# A nanobody against a winged helix-turn-helix transcriptional regulator from Actinomycetes

Target, a winged helix-turn-helix transcriptional regulator from Actinomycetes: MDAQALSARLAAIASPQRMRILSMLAGEALHVSELARRVQMSRALLYMHLQRLEEAGYVTGRLELSNDGKALKYFEIVPFDLTIDLATIVAAVRRSEDQQHSEEVQRSEESG

Starting nanobody, numbered sequentially like the target: EVQLVESGGGLVQAGGSLRLSCVASGITIDDKHLAWYRQPPGNERDWVATIGTFSTFYADSVKGRFTVSRDNAKNTLYLQMNSLEPEDTATYYCWDPSDKIWGQGTLVTVSS

Computed backbone of the complex, before any changes:
Amino acid sequence: MDAQALSARLAAIASPQRMRILSMLAGEALHVSELARRVQMSRALLYMHLQRLEEAGYVTGRLELSNDGKALKYFEIVPFDLTIDLATIVAAVRRSEDQQHSEEVQRSEESG
Amino acid sequence: EVQLVESGGGLVQAGGSLRLSCVASGITIDDKHLAWYRQPPGNERDWVATIGTFSTFYADSVKGRFTVSRDNAKNTLYLQMNSLEPEDTATYYCWDPSDKIWGQGTLVTVSS
């Protein structure tokens, strides 16, 4: 994971509100109305947070049928184990530098 | 009260297969997120697999070799382990994040 990807993944959970959403999803998938009730958010605000979490890979949304046949939007946690230490950061920065160097070498070769 | 009891561990040769069971009592496992963890000798517990409400998830080290499943009628979670390697040697635990309950573990030893 390069530095840009790691930064995006960390930014998605750098919010107590998004941490609470993840906590509520730890035991089961929940439909949006129930999740909104548990975290005490409007559905609109909750969807904004869920979009950020889904884009970063922490949750996945899907439509499922309820017992009465109505389609409900559910969100389910994607299990993760993220460890942040200096070594992880140094490795991520090095990957970004290696990618940038490779792209510069390719552009130089193409222009010649 | 809520209990999780693992079974099915044993000694197996590399390349072999084993199926672990985790029988739940005091709860029903329908739709619950349940997980398998393992603790190699002298190491910390590592996440192995999760069965969620709609999806299953695996650690990279076991993808394609291990399968998590459940039988709601028997209130039992399973871990089918194929193509076992010596590095899979560990005590395997089932985990219920909702009730914060661990099983007592079952030892798997993979000989070379």

Every structure and every binding outcome here is computed by a structure prediction model; none has been measured in an assay.

## The CDR2 tip and CDR1

Trial 1 makes two neighbouring mutations in CDR2, Thr53→Tyr and Phe54→Tyr. With both in place, this binder is predicted to grip the target far worse than the baseline, here the starting design. In the baseline, Thr53 hydrogen-bonds to the backbone of target Ala29, while Phe54 packs across Ala29, Arg62, Glu64, Tyr74 and Glu76. The double mutant has no reliable modelled pose, so its new contacts can't be read. Two bulkier, more polar side chains may not fit here, but the trial can't say which one does the harm. The baseline stays.

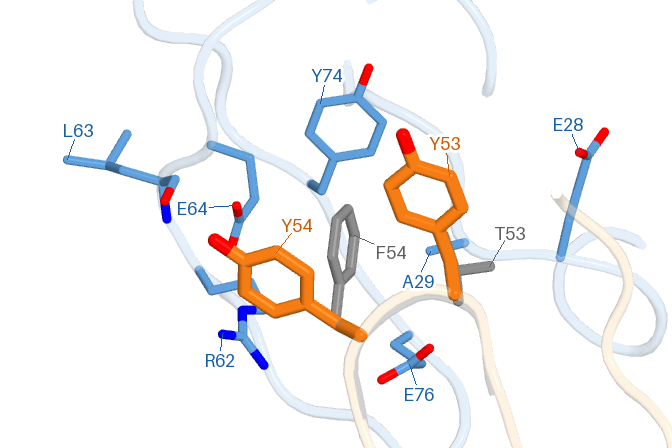
Thr53→Tyr and Phe54→Tyr, laid onto the earlier design's pose, near target residues Ala29, Arg62, Glu64, Tyr74 and Glu76; old side chains are gray, new ones orange and the target's residues blue. Only one of the repeated predictions is pictured each time, with dashes for its possible hydrogen bonds; a bond that most other predictions lack is treated as absent in the text.

Trial 2 changes one CDR1 residue, His33→Phe. As long as Phe33 is included, the binder is predicted to underperform the baseline by a wide margin. His33 sits against target Ala26, Gly27, Glu28 and Glu76, with side-chain hydrogen bonds to Glu76 and to the backbone of Ala29. Phenylalanine cannot make those hydrogen bonds, which probably explains the loss, although the model settles on no dependable pose. The baseline is kept.

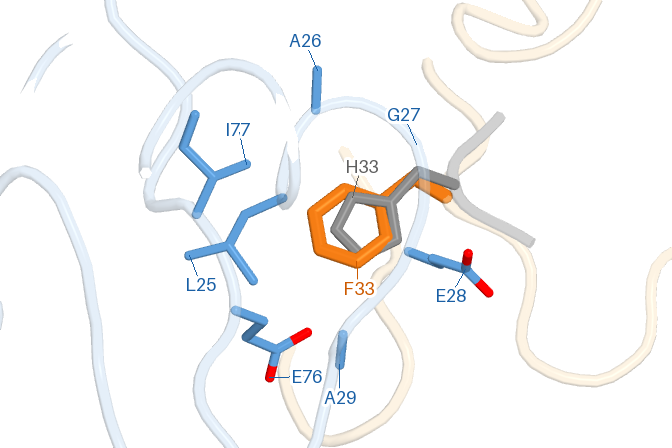
His33→Phe beside target residues Ala26, Gly27, Glu28, Ala29 and Glu76.

Trial 3 combines Asp31→Lys in CDR1 with Thr50→Ser and Thr53→Arg in CDR2. The interaction between the target and this triple mutant is predicted to benefit. The clearest change is at position 53. Thr53 touched only Ala29 and Glu76, whereas Arg53 packs on Ala29 and Tyr74, forms a salt bridge with Glu64 and hydrogen-bonds to Tyr74, keeping its backbone hydrogen bond to Glu76. Lys31 makes only slight contact with Glu28, Ser50 loses most of Thr50's packing on Pro79, and His33 no longer packs on Ala26. The new pairing of opposite charges is a likely contributor, but the three mutations are not separated. This triple mutant becomes the baseline.

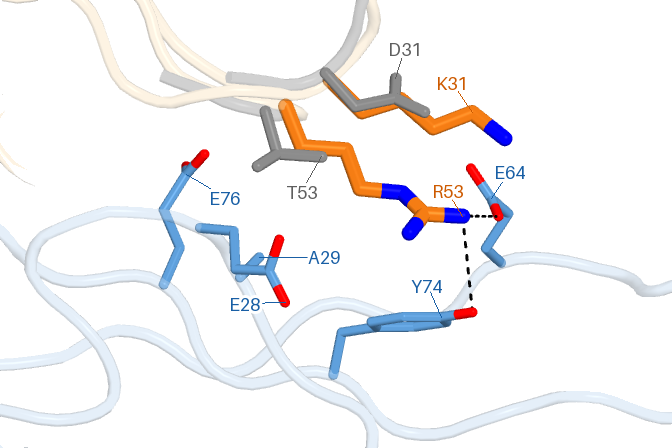
Thr53→Arg and Asp31→Lys, with target residues Glu28, Ala29, Glu64, Tyr74 and Glu76.

## The middle of CDR2 and the CDR3 loop

Trial 4 pairs Phe54→Ile with Ser55→Arg, side by side in CDR2. This variant is predicted to bind far more weakly than the baseline. Phe54 still covers target Ala29, Arg62, Glu64, Tyr74 and Glu76, and Ser55 hydrogen-bonds to Arg62 and Glu76. No trustworthy pose emerges for the pair. Arg55 would bring positive charge towards the target's own Arg62, a plausible problem, but losing the aromatic ring at 54 could matter as much. The baseline is unchanged.

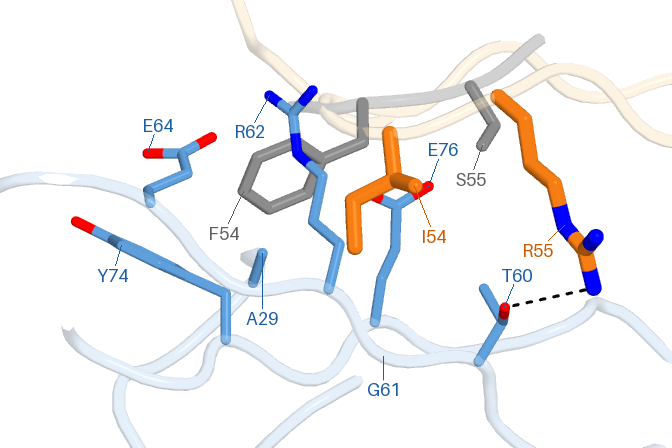
Phe54→Ile and Ser55→Arg near target residues Ala29, Arg62, Glu64, Tyr74 and Glu76.

Trial 5 turns to CDR3 with Pro97→Gly. The mutation is thought to leave this binder just as able to bind the target. Pro97 packs on Ala26; Gly97 makes only glancing contact with Ala26 and Gly27. Meanwhile His33 regains its packing on Ala26 and Ser50 packs on Pro79, which may offset the lost proline contact. Less helpfully, the binder's Asp46 comes close to the target's Asp81, which carries the same charge. The baseline remains as it was.

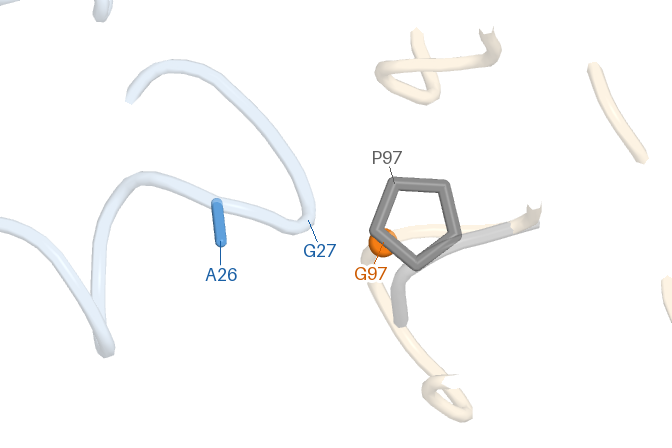
Pro97→Gly beside target residues Ala26 and Gly27.

Trial 6 returns to CDR2 with Arg53→Lys and Phe54→Ala. This variant's predicted affinity for the target is greatly decreased. In the baseline, Arg53 pairs with Glu64 and hydrogen-bonds to Tyr74, and Phe54 covers the strand residues around them. The model gives no pose worth interpreting. Alanine is too small to replace the phenylalanine ring, a likely cause, though Lys53 changes at the same time. The baseline holds.

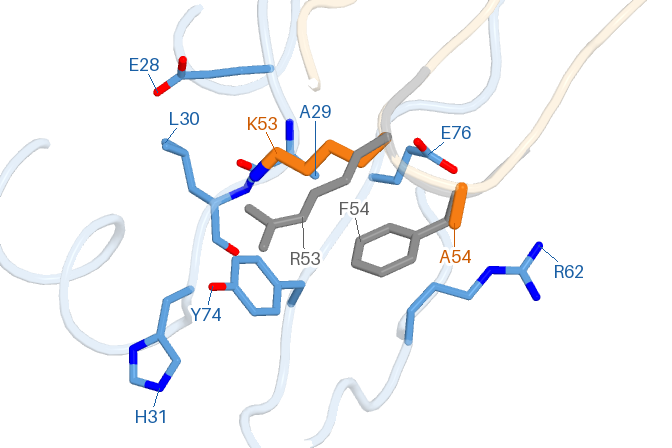
Arg53→Lys and Phe54→Ala, laid onto the earlier design's pose, near target residues Ala29, Arg62, Tyr74 and Glu76.

Trial 7 joins Ser50→Met and Phe54→Trp in CDR2 with Pro97→Arg in CDR3. With these three mutations, this binder is predicted to grip the target worse. Yet several contacts grow: Met50 packs on Pro79, and Trp54 reaches Thr60, Gly61 and Phe75 as well as Arg62 and Tyr74, and hydrogen-bonds to Glu76. Against that, Trp54 no longer packs on Glu64, Ser55 loses its hydrogen bond to Arg62, and Arg97 barely meets Ala26 and Gly27. The contacts don't settle why the balance is unfavourable, or which mutation is responsible. The baseline is retained.

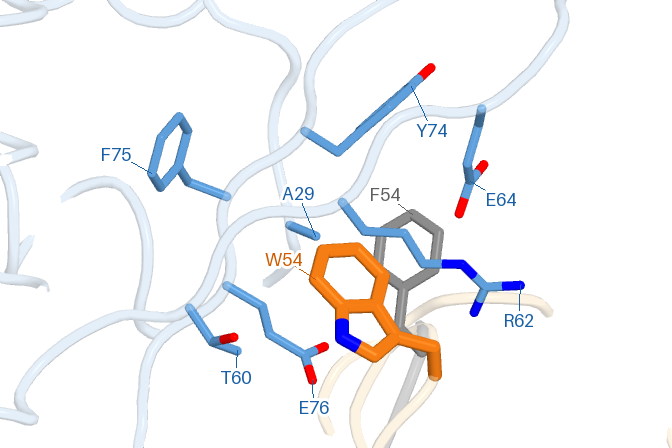
Phe54→Trp among target residues Ala29, Thr60, Arg62, Tyr74, Phe75 and Glu76.

## Positions 52 to 54 of CDR2

Trial 8 tests Arg53→Lys alone. As long as Lys53 is included, the binder is predicted to underperform the baseline. Lysine keeps the packing on Ala29 and Tyr74, the salt bridge with Glu64 and the backbone hydrogen bond to Glu76. What disappears is arginine's hydrogen bond to Tyr74, so charge alone is probably not enough here. Arg53 stays in the baseline.

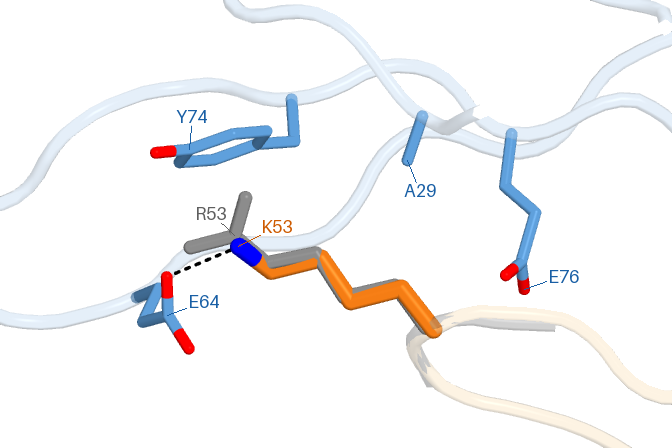
Arg53→Lys with target residues Ala29, Glu64, Tyr74 and Glu76.

Trial 9 isolates Phe54→Ile. The interaction between the target and this variant is predicted to suffer badly. Phe54 packs on Ala29, Arg62, Glu64, Tyr74 and Glu76, and the model cannot place the isoleucine version with confidence. Isoleucine is greasy but not aromatic, which suggests that this site needs the flat ring and not just hydrophobicity. Phe54 stays.

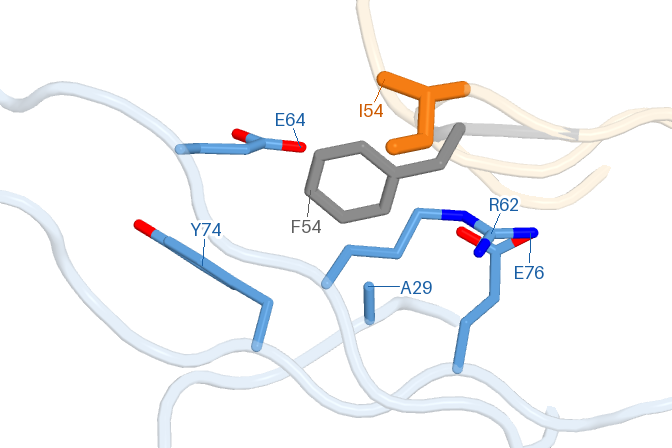
Phe54→Ile near target residues Ala29, Arg62, Glu64, Tyr74 and Glu76.

Trial 10 groups three adjacent CDR2 mutations, Gly52→Arg, Arg53→Lys and Phe54→Val. The variant is predicted to bind far more weakly than the baseline. Gly52 lies near Glu76 with little direct contact, while Arg53 and Phe54 supply the main contacts already described. No usable pose results. Valine, like isoleucine, lacks an aromatic ring, a probable part of the problem, but Arg52 and Lys53 can't be cleared. The baseline carries on.

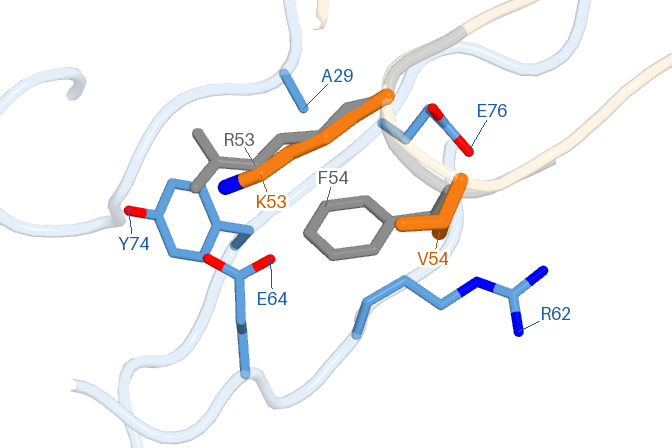
Arg53→Lys and Phe54→Val, laid onto the earlier design's pose, near target residues Ala29, Arg62, Glu64, Tyr74 and Glu76.

## The far end of CDR2 and CDR3

Trial 11 makes Phe57→Tyr, late in CDR2. The mutation is thought to leave this binder better able to bind the target. Phe57 packs on Val78 and Pro79; Tyr57 keeps both contacts and adds packing and a hydrogen bond to Glu76. His33 also packs on Ala26 again, whereas Ser55 gives up its side-chain hydrogen bond to Glu76 and Asp46 again nears Asp81. The added hydroxyl, which lets an aromatic residue also bond to a charged neighbour, probably explains the gain. Tyr57 joins the baseline.

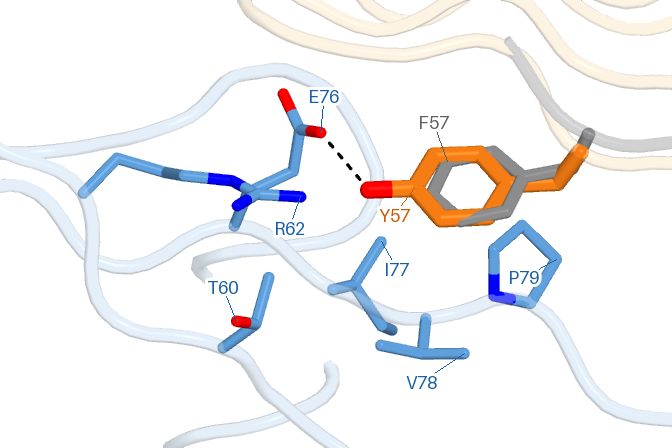
Phe57→Tyr with target residues Glu76, Val78 and Pro79.

Trial 12 makes Ser98→His in CDR3. The variant's predicted affinity for the target is maintained. Ser98 hydrogen-bonds to the backbone of Gly27; His98 packs on Gly27 instead. One modest contact seems to replace another, so the baseline keeps its serine.

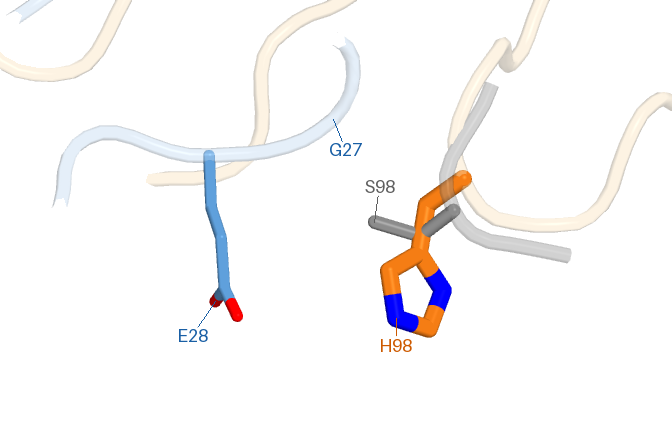
Ser98→His beside target residues Gly27 and Glu28.

## Gly52 and its surroundings

Trial 13 pairs Gly52→Pro with Ser55→Gly in CDR2. With both mutations, this binder is predicted to grip the target far worse. Ser55 hydrogen-bonds to Arg62, and glycine has no side chain to do the same. That loss may contribute, but so may the rigid proline at 52, and the model offers no clear pose to choose between them. The baseline stands.

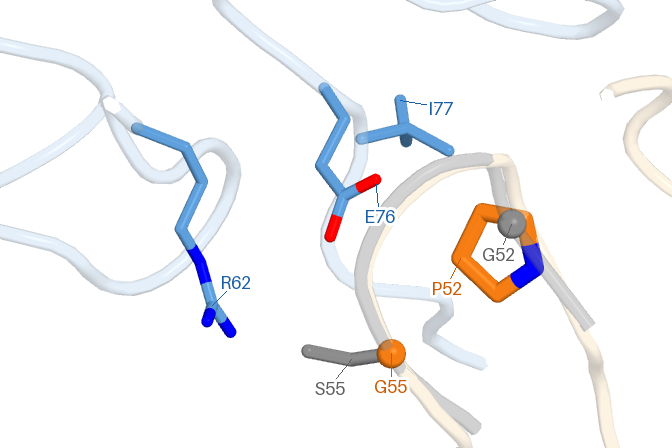
Ser55→Gly and Gly52→Pro near target residues Arg62, Glu76 and Ile77.

Trial 14 makes Gly52→Glu alone. As long as Glu52 is included, the binder is predicted to fall far behind the baseline. Gly52 only brushes Glu76, and again no firm pose is found for the mutant. There is probably little room here for anything larger than glycine, and a second negative charge beside Glu76 would not help. Gly52 remains.

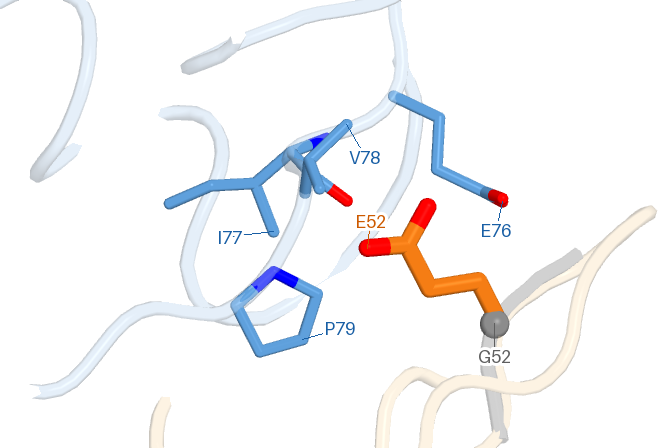
Gly52→Glu, laid onto the earlier design's pose, near target residues Glu76, Ile77, Val78 and Pro79.

## CDR3, CDR1 and the CDR2 tip

Trial 15 combines Pro97→Gly and Lys100→Asn in CDR3. The interaction between the target and this variant is predicted to benefit. Gly97 again has only light contact with Ala26 and Gly27, where Pro97 packed on both, and neither Lys100 nor Asn100 holds a steady contact. Elsewhere, Lys32 now packs on Glu28 and His33 hydrogen-bonds to the backbone of Ala26, though His33 no longer packs on Pro79. These shifts may help, but the contacts don't show how the two mutations cause them. Both enter the baseline.

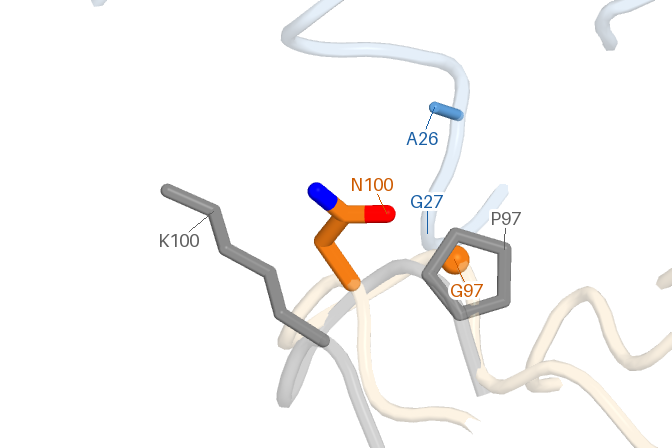
Pro97→Gly and Lys100→Asn, with target residues Ala26 and Gly27.

Trial 16 brings together His33→Asn in CDR1 with Arg53→Ser and Ser55→Arg in CDR2. This variant is predicted to bind more weakly than the baseline. Asn33 keeps the hydrogen bonds to Ala26 and Gly27 but loses the packing on Ala26 and Ile77. Ser53 bonds to the backbone of Ala29 but gives up the salt bridge with Glu64 and all contact with Tyr74. Arg55 merely grazes Arg62 and Glu76, where Ser55 had hydrogen bonds. The lost charge pairing is a likely factor, though not an isolated one. The baseline is unchanged.

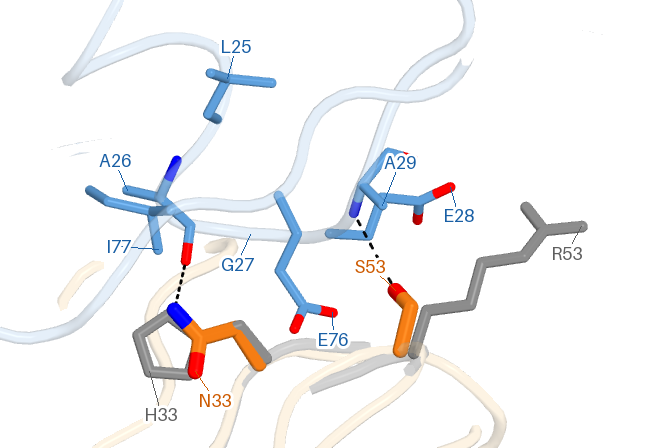
His33→Asn and Arg53→Ser near target residues Ala26, Gly27, Ala29, Glu76 and Ile77.

The best design overall is therefore the one from trial 15, carrying Asp31→Lys, Thr50→Ser, Thr53→Arg, Phe57→Tyr, Pro97→Gly and Lys100→Asn. It is predicted to bind far better than the starting nanobody.

Final nanobody: EVQLVESGGGLVQAGGSLRLSCVASGITIDKKHLAWYRQPPGNERDWVASIGRFSTYYADSVKGRFTVSRDNAKNTLYLQMNSLEPEDTATYYCWDGSDNIWGQGTLVTVSS

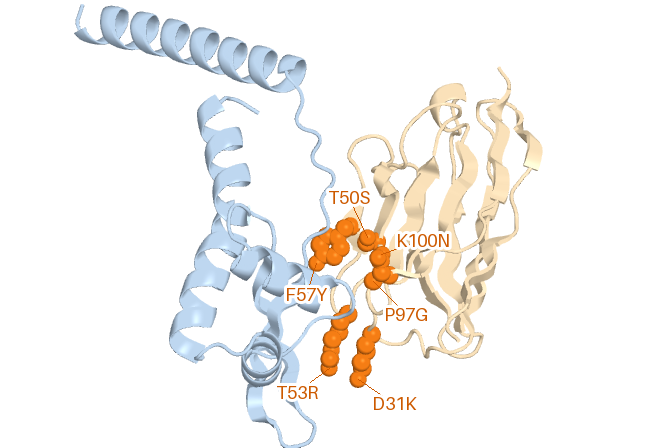
The whole final complex, with the target pale blue, the binder pale orange and the side chains that differ from the start shown as orange spheres.

## What this target wants from a binder

The predictions favor a CDR2 that lies across the target's strands. Position 54 wants phenylalanine: isoleucine alone is predicted to be far worse, alanine, valine and tyrosine fare as badly in combinations, and tryptophan appears only in a weaker triple mutant. Position 53 favors arginine, which pairs with Glu64 and also hydrogen-bonds to Tyr74; lysine keeps the charge pairing but still falls short. Position 57 favors tyrosine, which packs on Val78 and Pro79 while bonding to Glu76.

Position 52 is best left as glycine. Glutamate alone is predicted to be very damaging, and arginine and proline fail in company. Position 55 seems to suit a small polar serine near Arg62, but its replacements were never tested alone.

In CDR1, His33 combines packing with hydrogen bonds around Ala26 and Gly27. Phenylalanine is predicted to be far worse, and asparagine is part of a weaker combination. CDR3 looks more tolerant: glycine at 97 and histidine at 98 each leave predicted binding about level, and the benefit seen with Asn100 comes only alongside Gly97.

In general, positive charge is best aimed at Glu64, and extra negative charge is best kept away from Glu76. The final design still holds Asp46 close to the target's Asp81, a like-charge pairing that no trial addresses.